Substitutions in an antibody Fv against a Cellulomonas DUF222 protein

The target was a DUF222 domain-containing protein from Cellulomonas: MTLVDQHHRVDPQVEARVRREVAGATWFQLAAATSRAHHEVDEARRGRDDDVLLRAVDRHTVLERVLAEATEQLHAPR

The starting Fv, with heavy (HC) and light (LC) chains each numbered sequentially, was: VH: QVQLVQSGAEVKKPGSSVKVSCKASGYTFGYYFDHWVRQAPGQGLEWIGVILPYGDLTAYNQKFKGRATITADKSTSTAYMELSSLRSEDTAVYYCARFEFVDEDDDFVPIVWGQGTLVTVSS VL: QIQLTQSPSSLSASVGDRVTITCSASSSSYELYWYQQKPGKAPKAWIYKASILASGVPSRFSGSGSGTDYTLTISSLQPEDFATYYCQQLNLNDSTFGGGTKVEIK

Modelled complex:
Amino acid sequence: MTLVDQHHRVDPQVEARVRREVAGATWFQLAAATSRAHHEVDEARRGRDDDVLLRAVDRHTVLERVLAEATEQLHAPR
Amino acid sequence: QVQLVQSGAEVKKPGSSVKVSCKASGYTFGYYFDHWVRQAPGQGLEWIGVILPYGDLTAYNQKFKGRATITADKSTSTAYMELSSLRSEDTAVYYCARFEFVDEDDDFVPIVWGQGTLVTVSS
Amino acid sequence: QIQLTQSPSSLSASVGDRVTITCSASSSSYELYWYQQKPGKAPKAWIYKASILASGVPSRFSGSGSGTDYTLTISSLQPEDFATYYCQQLNLNDSTFGGGTKVEIK
């Protein structure tokens, strides 16, 4: 069973919380946070604690979305 | 401890392109930005852009958008900056600089600069 | 794009002098870094996030400021401190450098 298949739909309350935590972050700060979250998913997979992995995947998923939105703004026409 | 080694000096004609490489030695995770900065003779530092190799995410100084292309090959820990349609005012030393992040203390990890690559654009 | 204005553009000072360099930003949302550069060399990171000294930087250096106004201070100038100092900001979608401050021996 892959964790990604079970967590592609993040709880809206989790998403709201993560977005609030990074409100006002620069693109550089968002990119760094996203990279850290990716590492935490990899660590959680090795540790085999399903609850820890669930939280790490959800956080990483939201940060990827926020980073993608911020990156889109960098490439948007002025 | 990371070291950045850049490709050698280049002499280019106006209208051509240059691609500068920046190879990291030492251990790195996907927790880093590779910035590109240039310095014309006797002038200050000018930011060109940055790449986060995780997801190939880039940002550019608007001055260079459309002429500069920053890429990375994570498997070789090498970043590249290509500048097209070269003009004499593009003559400068081009630097790469790496900002590494490990955890919430990332701001204490040393920023490492490459040795610089002189690009001379002349007829 | 945030403009960084460094002042002065150059200065001459004697060993032992107190030196203050300023960096003023057109907008206040960013991280600020200081670099030291000696002729013919790559810049070195000197001060992180306005106030945190890089490893190996002597304690005679300090950084302060927030919002739009930042300073780098050398409490007692030493011969090895003669260099050009740059500030850099990182904001939402770009980065800029100040014009530099050259510190010369008198």

All structures and binding effects here were computed rather than measured, and may be mistaken.

The first mutant carried HC V50->F in CDR-H2. The starting design had no reliable pose, so the valine's contacts were unknown. The mutant ranked lower and was dropped. It had no reliable pose either, leaving the result unexplained.

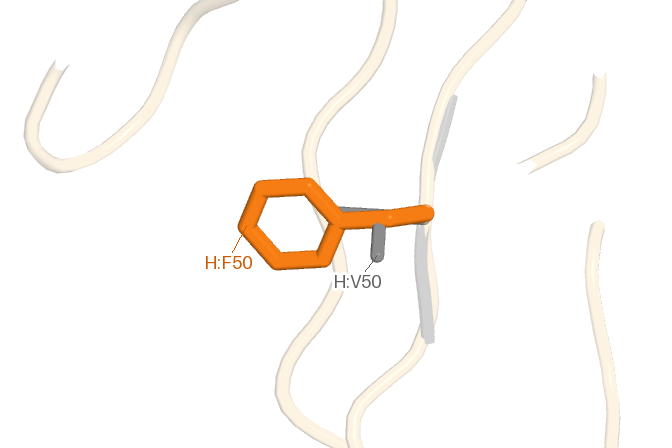
HC V50->F, with the old binder overlaid on the new pose (old side chain gray, new orange; target residues, blue in close-ups, are too distant to appear here). Throughout, dashed lines are the polar contacts of just the one model drawn; some don't hold up in repeat predictions, and the text doesn't count them.

LC N91->Y changed a CDR-L3 residue whose contacts were also unknown. Computed binding stayed about level, and the starting design remained the incumbent. The pose was still uncertain.

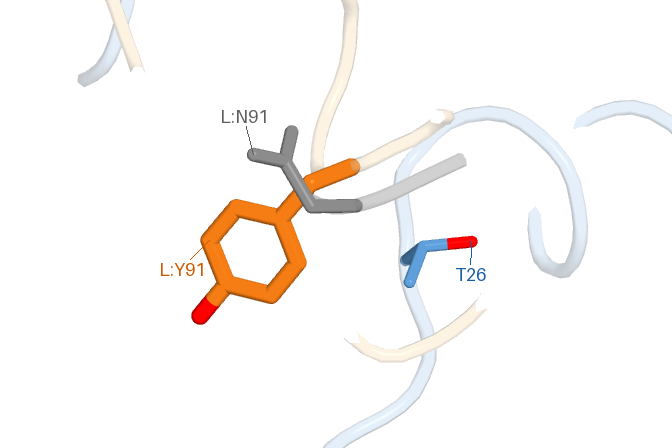
LC N91->Y beside target T26.

HC Y31->M in CDR-H1 was paired with HC V50->F, again without known contacts. The pair was predicted to impair binding and was discarded. No trustworthy pose emerged to explain why.

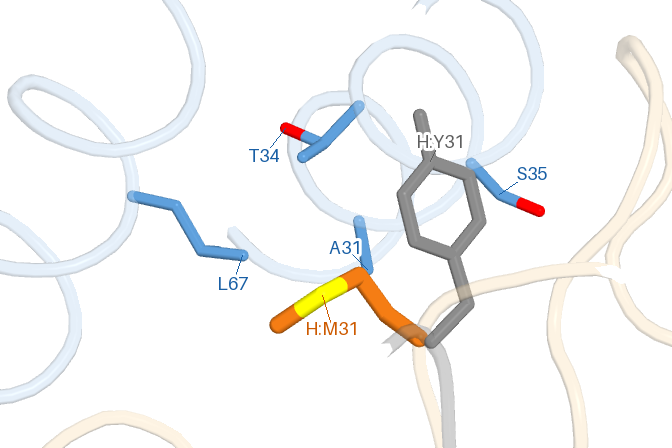
HC Y31->M near target A31, T34, S35 and L67, with the old binder overlaid on the new pose.

HC G55->Y in CDR-H2 came with LC N93->S in CDR-L3, neither original residue having known partners. The modelled interface improved, and this mutant became the incumbent. A definite pose appeared: HC Y55 lay against target T34 and E64 and hydrogen-bonded to target H60, while LC S93 touched target L74. Tyrosine offers a broad ring and a hydroxyl where glycine has no side chain, which may have anchored the loop, but either substitution could have been responsible.

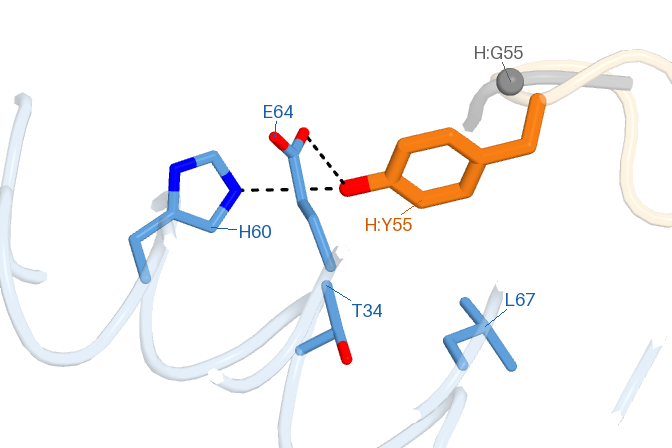
HC G55->Y among target T34, H60, E64 and L67.

LC S93->W enlarged the residue touching target L74. The ranking hardly moved, so serine stayed. Tryptophan met the same leucine; elsewhere HC W47 gained contact with target F28, and HC F101 lost target S35. The extra bulk apparently offered no net benefit.

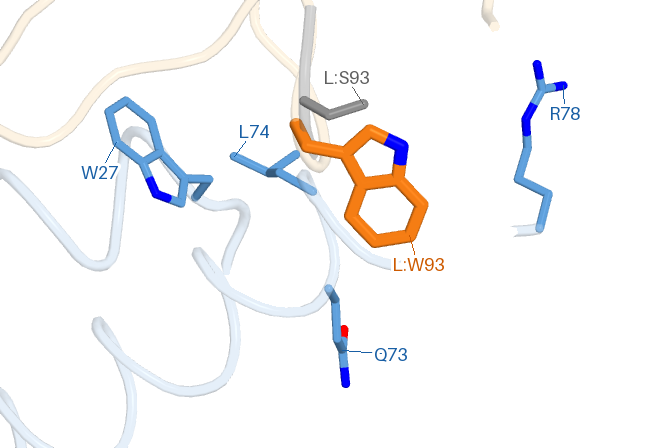
LC S93->W with target W27, Q73, L74 and R78.

LC N91->A shortened a residue that grazed target T26, W27 and F28. This mutant was predicted to bind more tightly and became the incumbent. Alanine only brushed target T26 and F28, so new contacts did not explain the gain. Removing an amide with no hydrogen-bond partner on the target may have lowered the cost of shedding water.

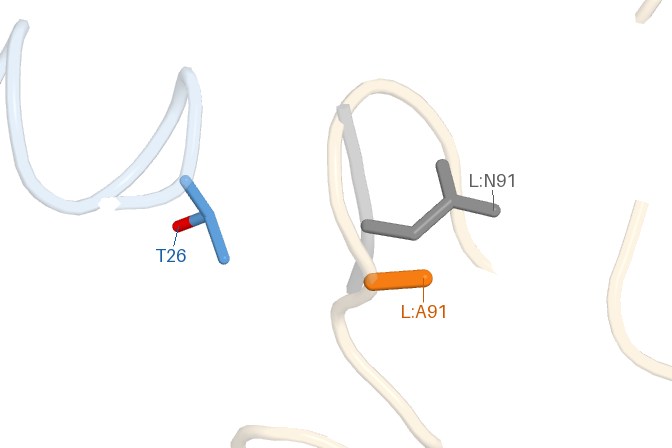
LC N91->A beside target T26.

HC F33->L in CDR-H1 replaced a ring resting against target W27, F28 and A31. Computed binding went up sharply, and leucine was carried forward. It retained target W27 and F28, while HC L57 gained contact with target A68, HC T58 hydrogen-bonded to target H75, and HC Y60 settled against that histidine. A smaller hydrophobic side chain probably let the neighbouring CDR-H2 region sit closer.

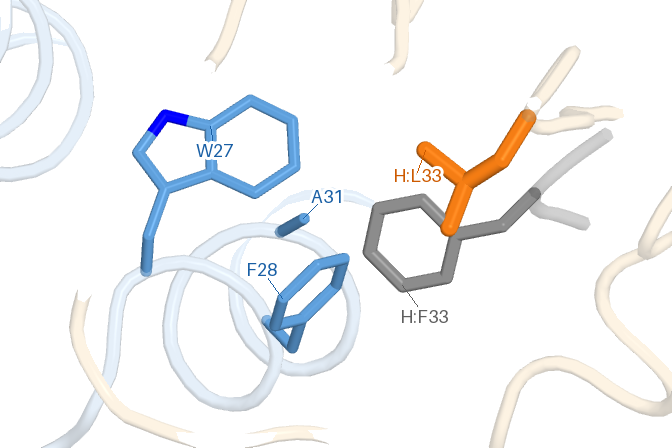
HC F33->L with target W27, F28 and A31.

HC Y55->N was combined with LC L90->Y in CDR-L3. The original tyrosine contacted target T34, H60 and E64, hydrogen-bonding to H60, and the leucine touched target F28. The modelled interface deteriorated, and the incumbent stood. LC Y90 kept target F28, but HC N55 merely skimmed target L67. HC Y54 gained a hydrogen bond to target E64, while HC L52 and D106 lost their packing against target A31 and R36, respectively. Losing the ring at HC 55 was a plausible cause, though it was not tested alone.

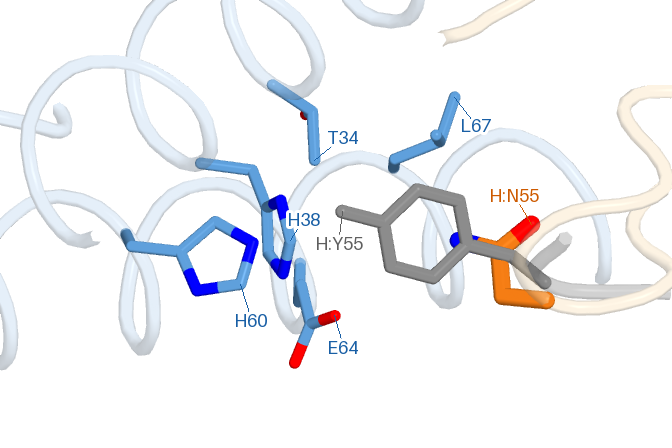
HC Y55->N with target T34, H38, H60, E64 and L67.

HC Y55->F removed the hydroxyl from the tyrosine bonded to target H60, and LC S93->D put a charge where serine touched target L74. The mutant ranked far lower and was rejected. The pose shifted: HC F55 lay against target L67, A68 and T71, LC D93 scarcely reached target L74, and HC Y31 left target H38 for T34 and E64. The hydroxyl may have held the pose, or aspartate may have been ill suited beside leucine; the effects could not be separated.

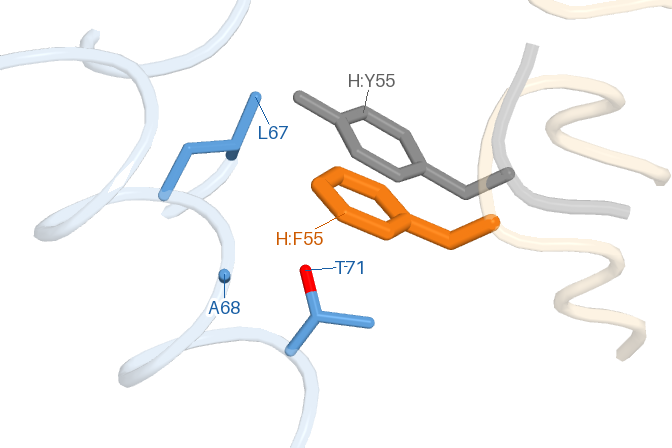
HC Y55->F near target L67, A68 and T71, with the old binder overlaid on the new pose.

HC F101->W in CDR-H3 accompanied LC D94->T in CDR-L3. The phenylalanine contacted target A32, S35 and R36, and the aspartate grazed target F28. Together they were predicted to improve binding, and both substitutions entered the incumbent. HC W101 covered target S35, R36 and H39, while LC T94 still only grazed target F28. A larger ring reaching further along the helix could have helped, as could removing a charge beside an aromatic patch.

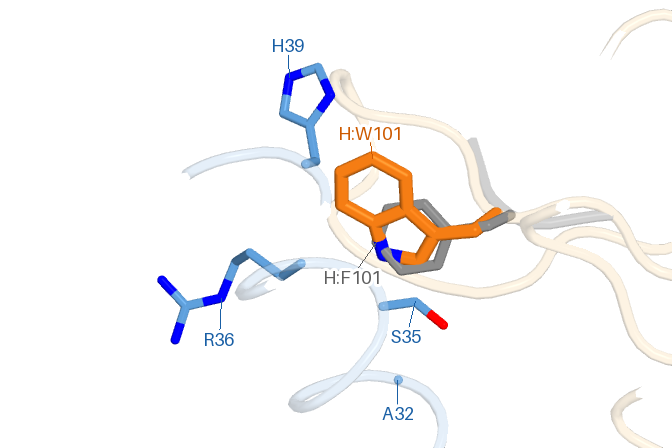
HC F101->W with target A32, S35, R36 and H39.

LC E31->D in CDR-L1 was paired with LC L90->K. The glutamate had no persistent target contact, and the leucine touched target F28. Predicted binding was essentially unchanged, and neither was kept. LC D31 also found no steady partner, while LC K90 still met target F28, its hydrocarbon stem perhaps standing in for leucine. A hydrogen bond to the backbone of target W27 passed from LC L92 to LC S93.

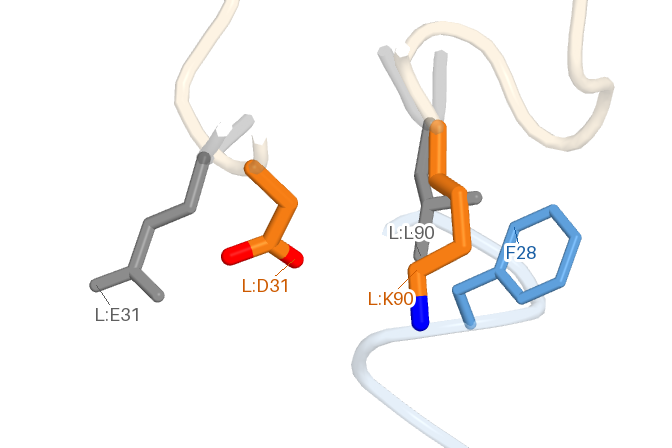
LC L90->K and LC E31->D, with target F28.

HC L33->W enlarged the leucine, which in this incumbent leaned on target W27. Computed binding fell steeply, so leucine stayed. Tryptophan instead contacted target A31 and A32 and hydrogen-bonded to target S35. Despite further new hydrogen bonds, HC W101 lost its packing against target S35, and HC D106 against target R36. Since leucine had also beaten phenylalanine, this position probably had too little room for an aromatic ring.

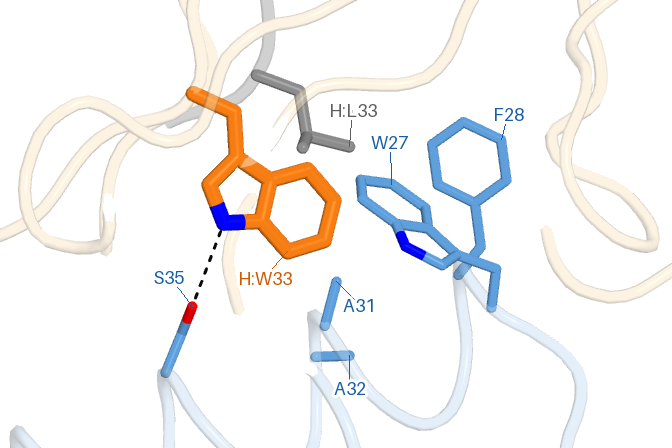
HC L33->W with target W27, F28, A31, A32 and S35.

HC H35->Q in CDR-H1 came with HC Y54->W in CDR-H2. The histidine touched target F28, and the tyrosine both contacted and hydrogen-bonded to target H38. This mutant was predicted to bind much more weakly and was dropped. HC Q35 had no lasting target contact, and HC W54 touched target H38 without the hydrogen bond. HC Y31 also lost its bond to target H38. Uncovering target F28 or disturbing the bonds around H38 could have caused the loss.

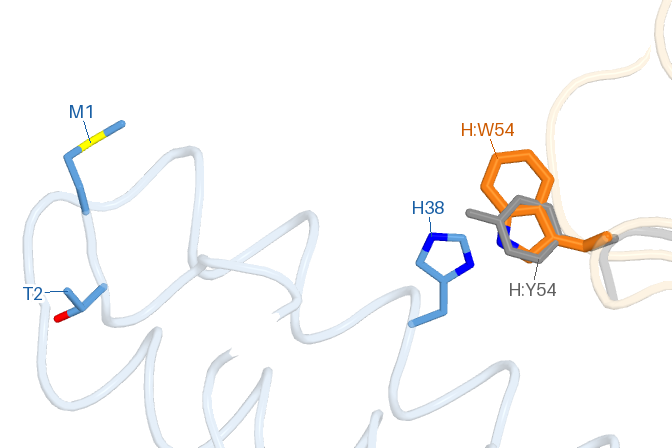
HC Y54->W with target M1, T2 and H38.

HC V109->D changed a CDR-H3 residue with no persistent target contact. The modelled interface deteriorated greatly, and valine was retained. Aspartate found no steady target partner either, yet HC Y31 lost its hydrogen bond to target H38, and HC V50 lost target F28. The effect seemed indirect: a charge in place of a hydrophobic side chain may have unsettled the loop.

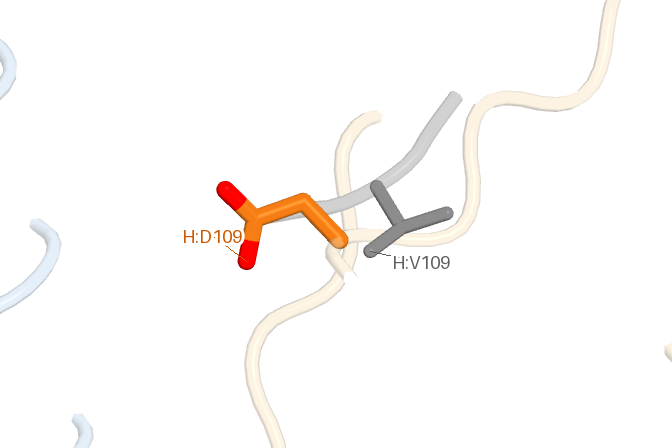
HC V109->D, with no target residue near enough to draw.

HC Y31->F altered a tyrosine that lay against target H38 and H39 and hydrogen-bonded to target H38, D42 and the H39 backbone. The mutant ranked about the same, leaving the incumbent in place. Phenylalanine contacted target S35 and H38 without those bonds. They apparently added little, perhaps because water competed for the same partners.

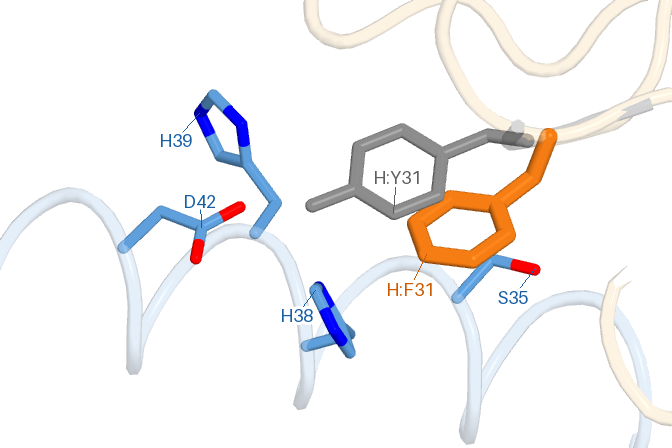
HC Y31->F with target S35, H38, H39 and D42.

HC L52->N in CDR-H2 replaced a leucine resting on target A31. Computed binding dropped sharply, and the substitution was rejected. The binder could no longer be placed reliably, so its new contacts were unknown. A polar amide was probably a poor partner for alanine's methyl group.

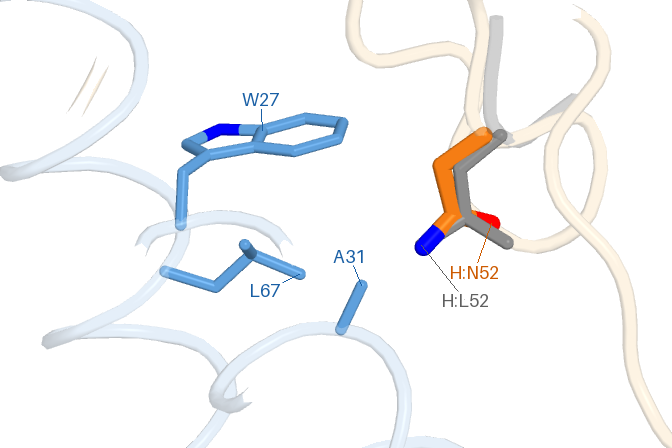
HC L52->N with target W27, A31 and L67.

The best design therefore carried HC F33->L, G55->Y and F101->W with LC N91->A, N93->S and D94->T. It ranked far above the start and had a confidently predicted interface.

Its sequence was: VH: QVQLVQSGAEVKKPGSSVKVSCKASGYTFGYYLDHWVRQAPGQGLEWIGVILPYYDLTAYNQKFKGRATITADKSTSTAYMELSSLRSEDTAVYYCARFEWVDEDDDFVPIVWGQGTLVTVSS VL: QIQLTQSPSSLSASVGDRVTITCSASSSSYELYWYQQKPGKAPKAWIYKASILASGVPSRFSGSGSGTDYTLTISSLQPEDFATYYCQQLALSTSTFGGGTKVEIK

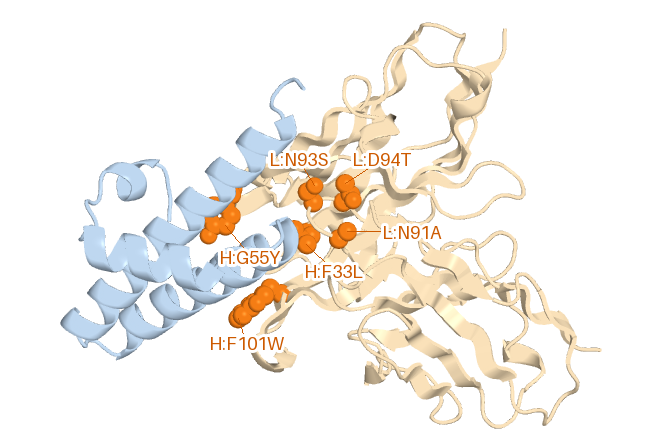
The final complex, with the target pale blue, the binder pale orange, and side chains that differ from the start as orange spheres.

Overall, the predictions favored a close-fitting, largely hydrophobic surface over target W27, F28 and A31, supplied by HC L33, H35, V50 and L52 with LC L90. Single substitutions gave the clearest support for leucine at HC 33 and 52, alanine over asparagine at LC 91, and valine over aspartate at HC 109. Around this core, the predictions favored tyrosines at HC 54 and 55 for hydrogen bonds to target H38 and H60, tryptophan at HC 101 along target S35, R36 and H39, and uncharged residues at LC 93 and 94, although these preferences rested on paired substitutions. HC L57, T58 and Y60 extended the modelled interface along target L67 to H75, and HC D106 formed a salt bridge with target R36.

HC 31 tolerated losing its hydroxyl, and LC 93 tolerated bulk. The changes to avoid, by these predictions, were an aromatic ring at HC 33, a polar amide at HC 52, a negative charge at HC 109 and, less certainly, replacement of the tyrosines at HC 54 and 55.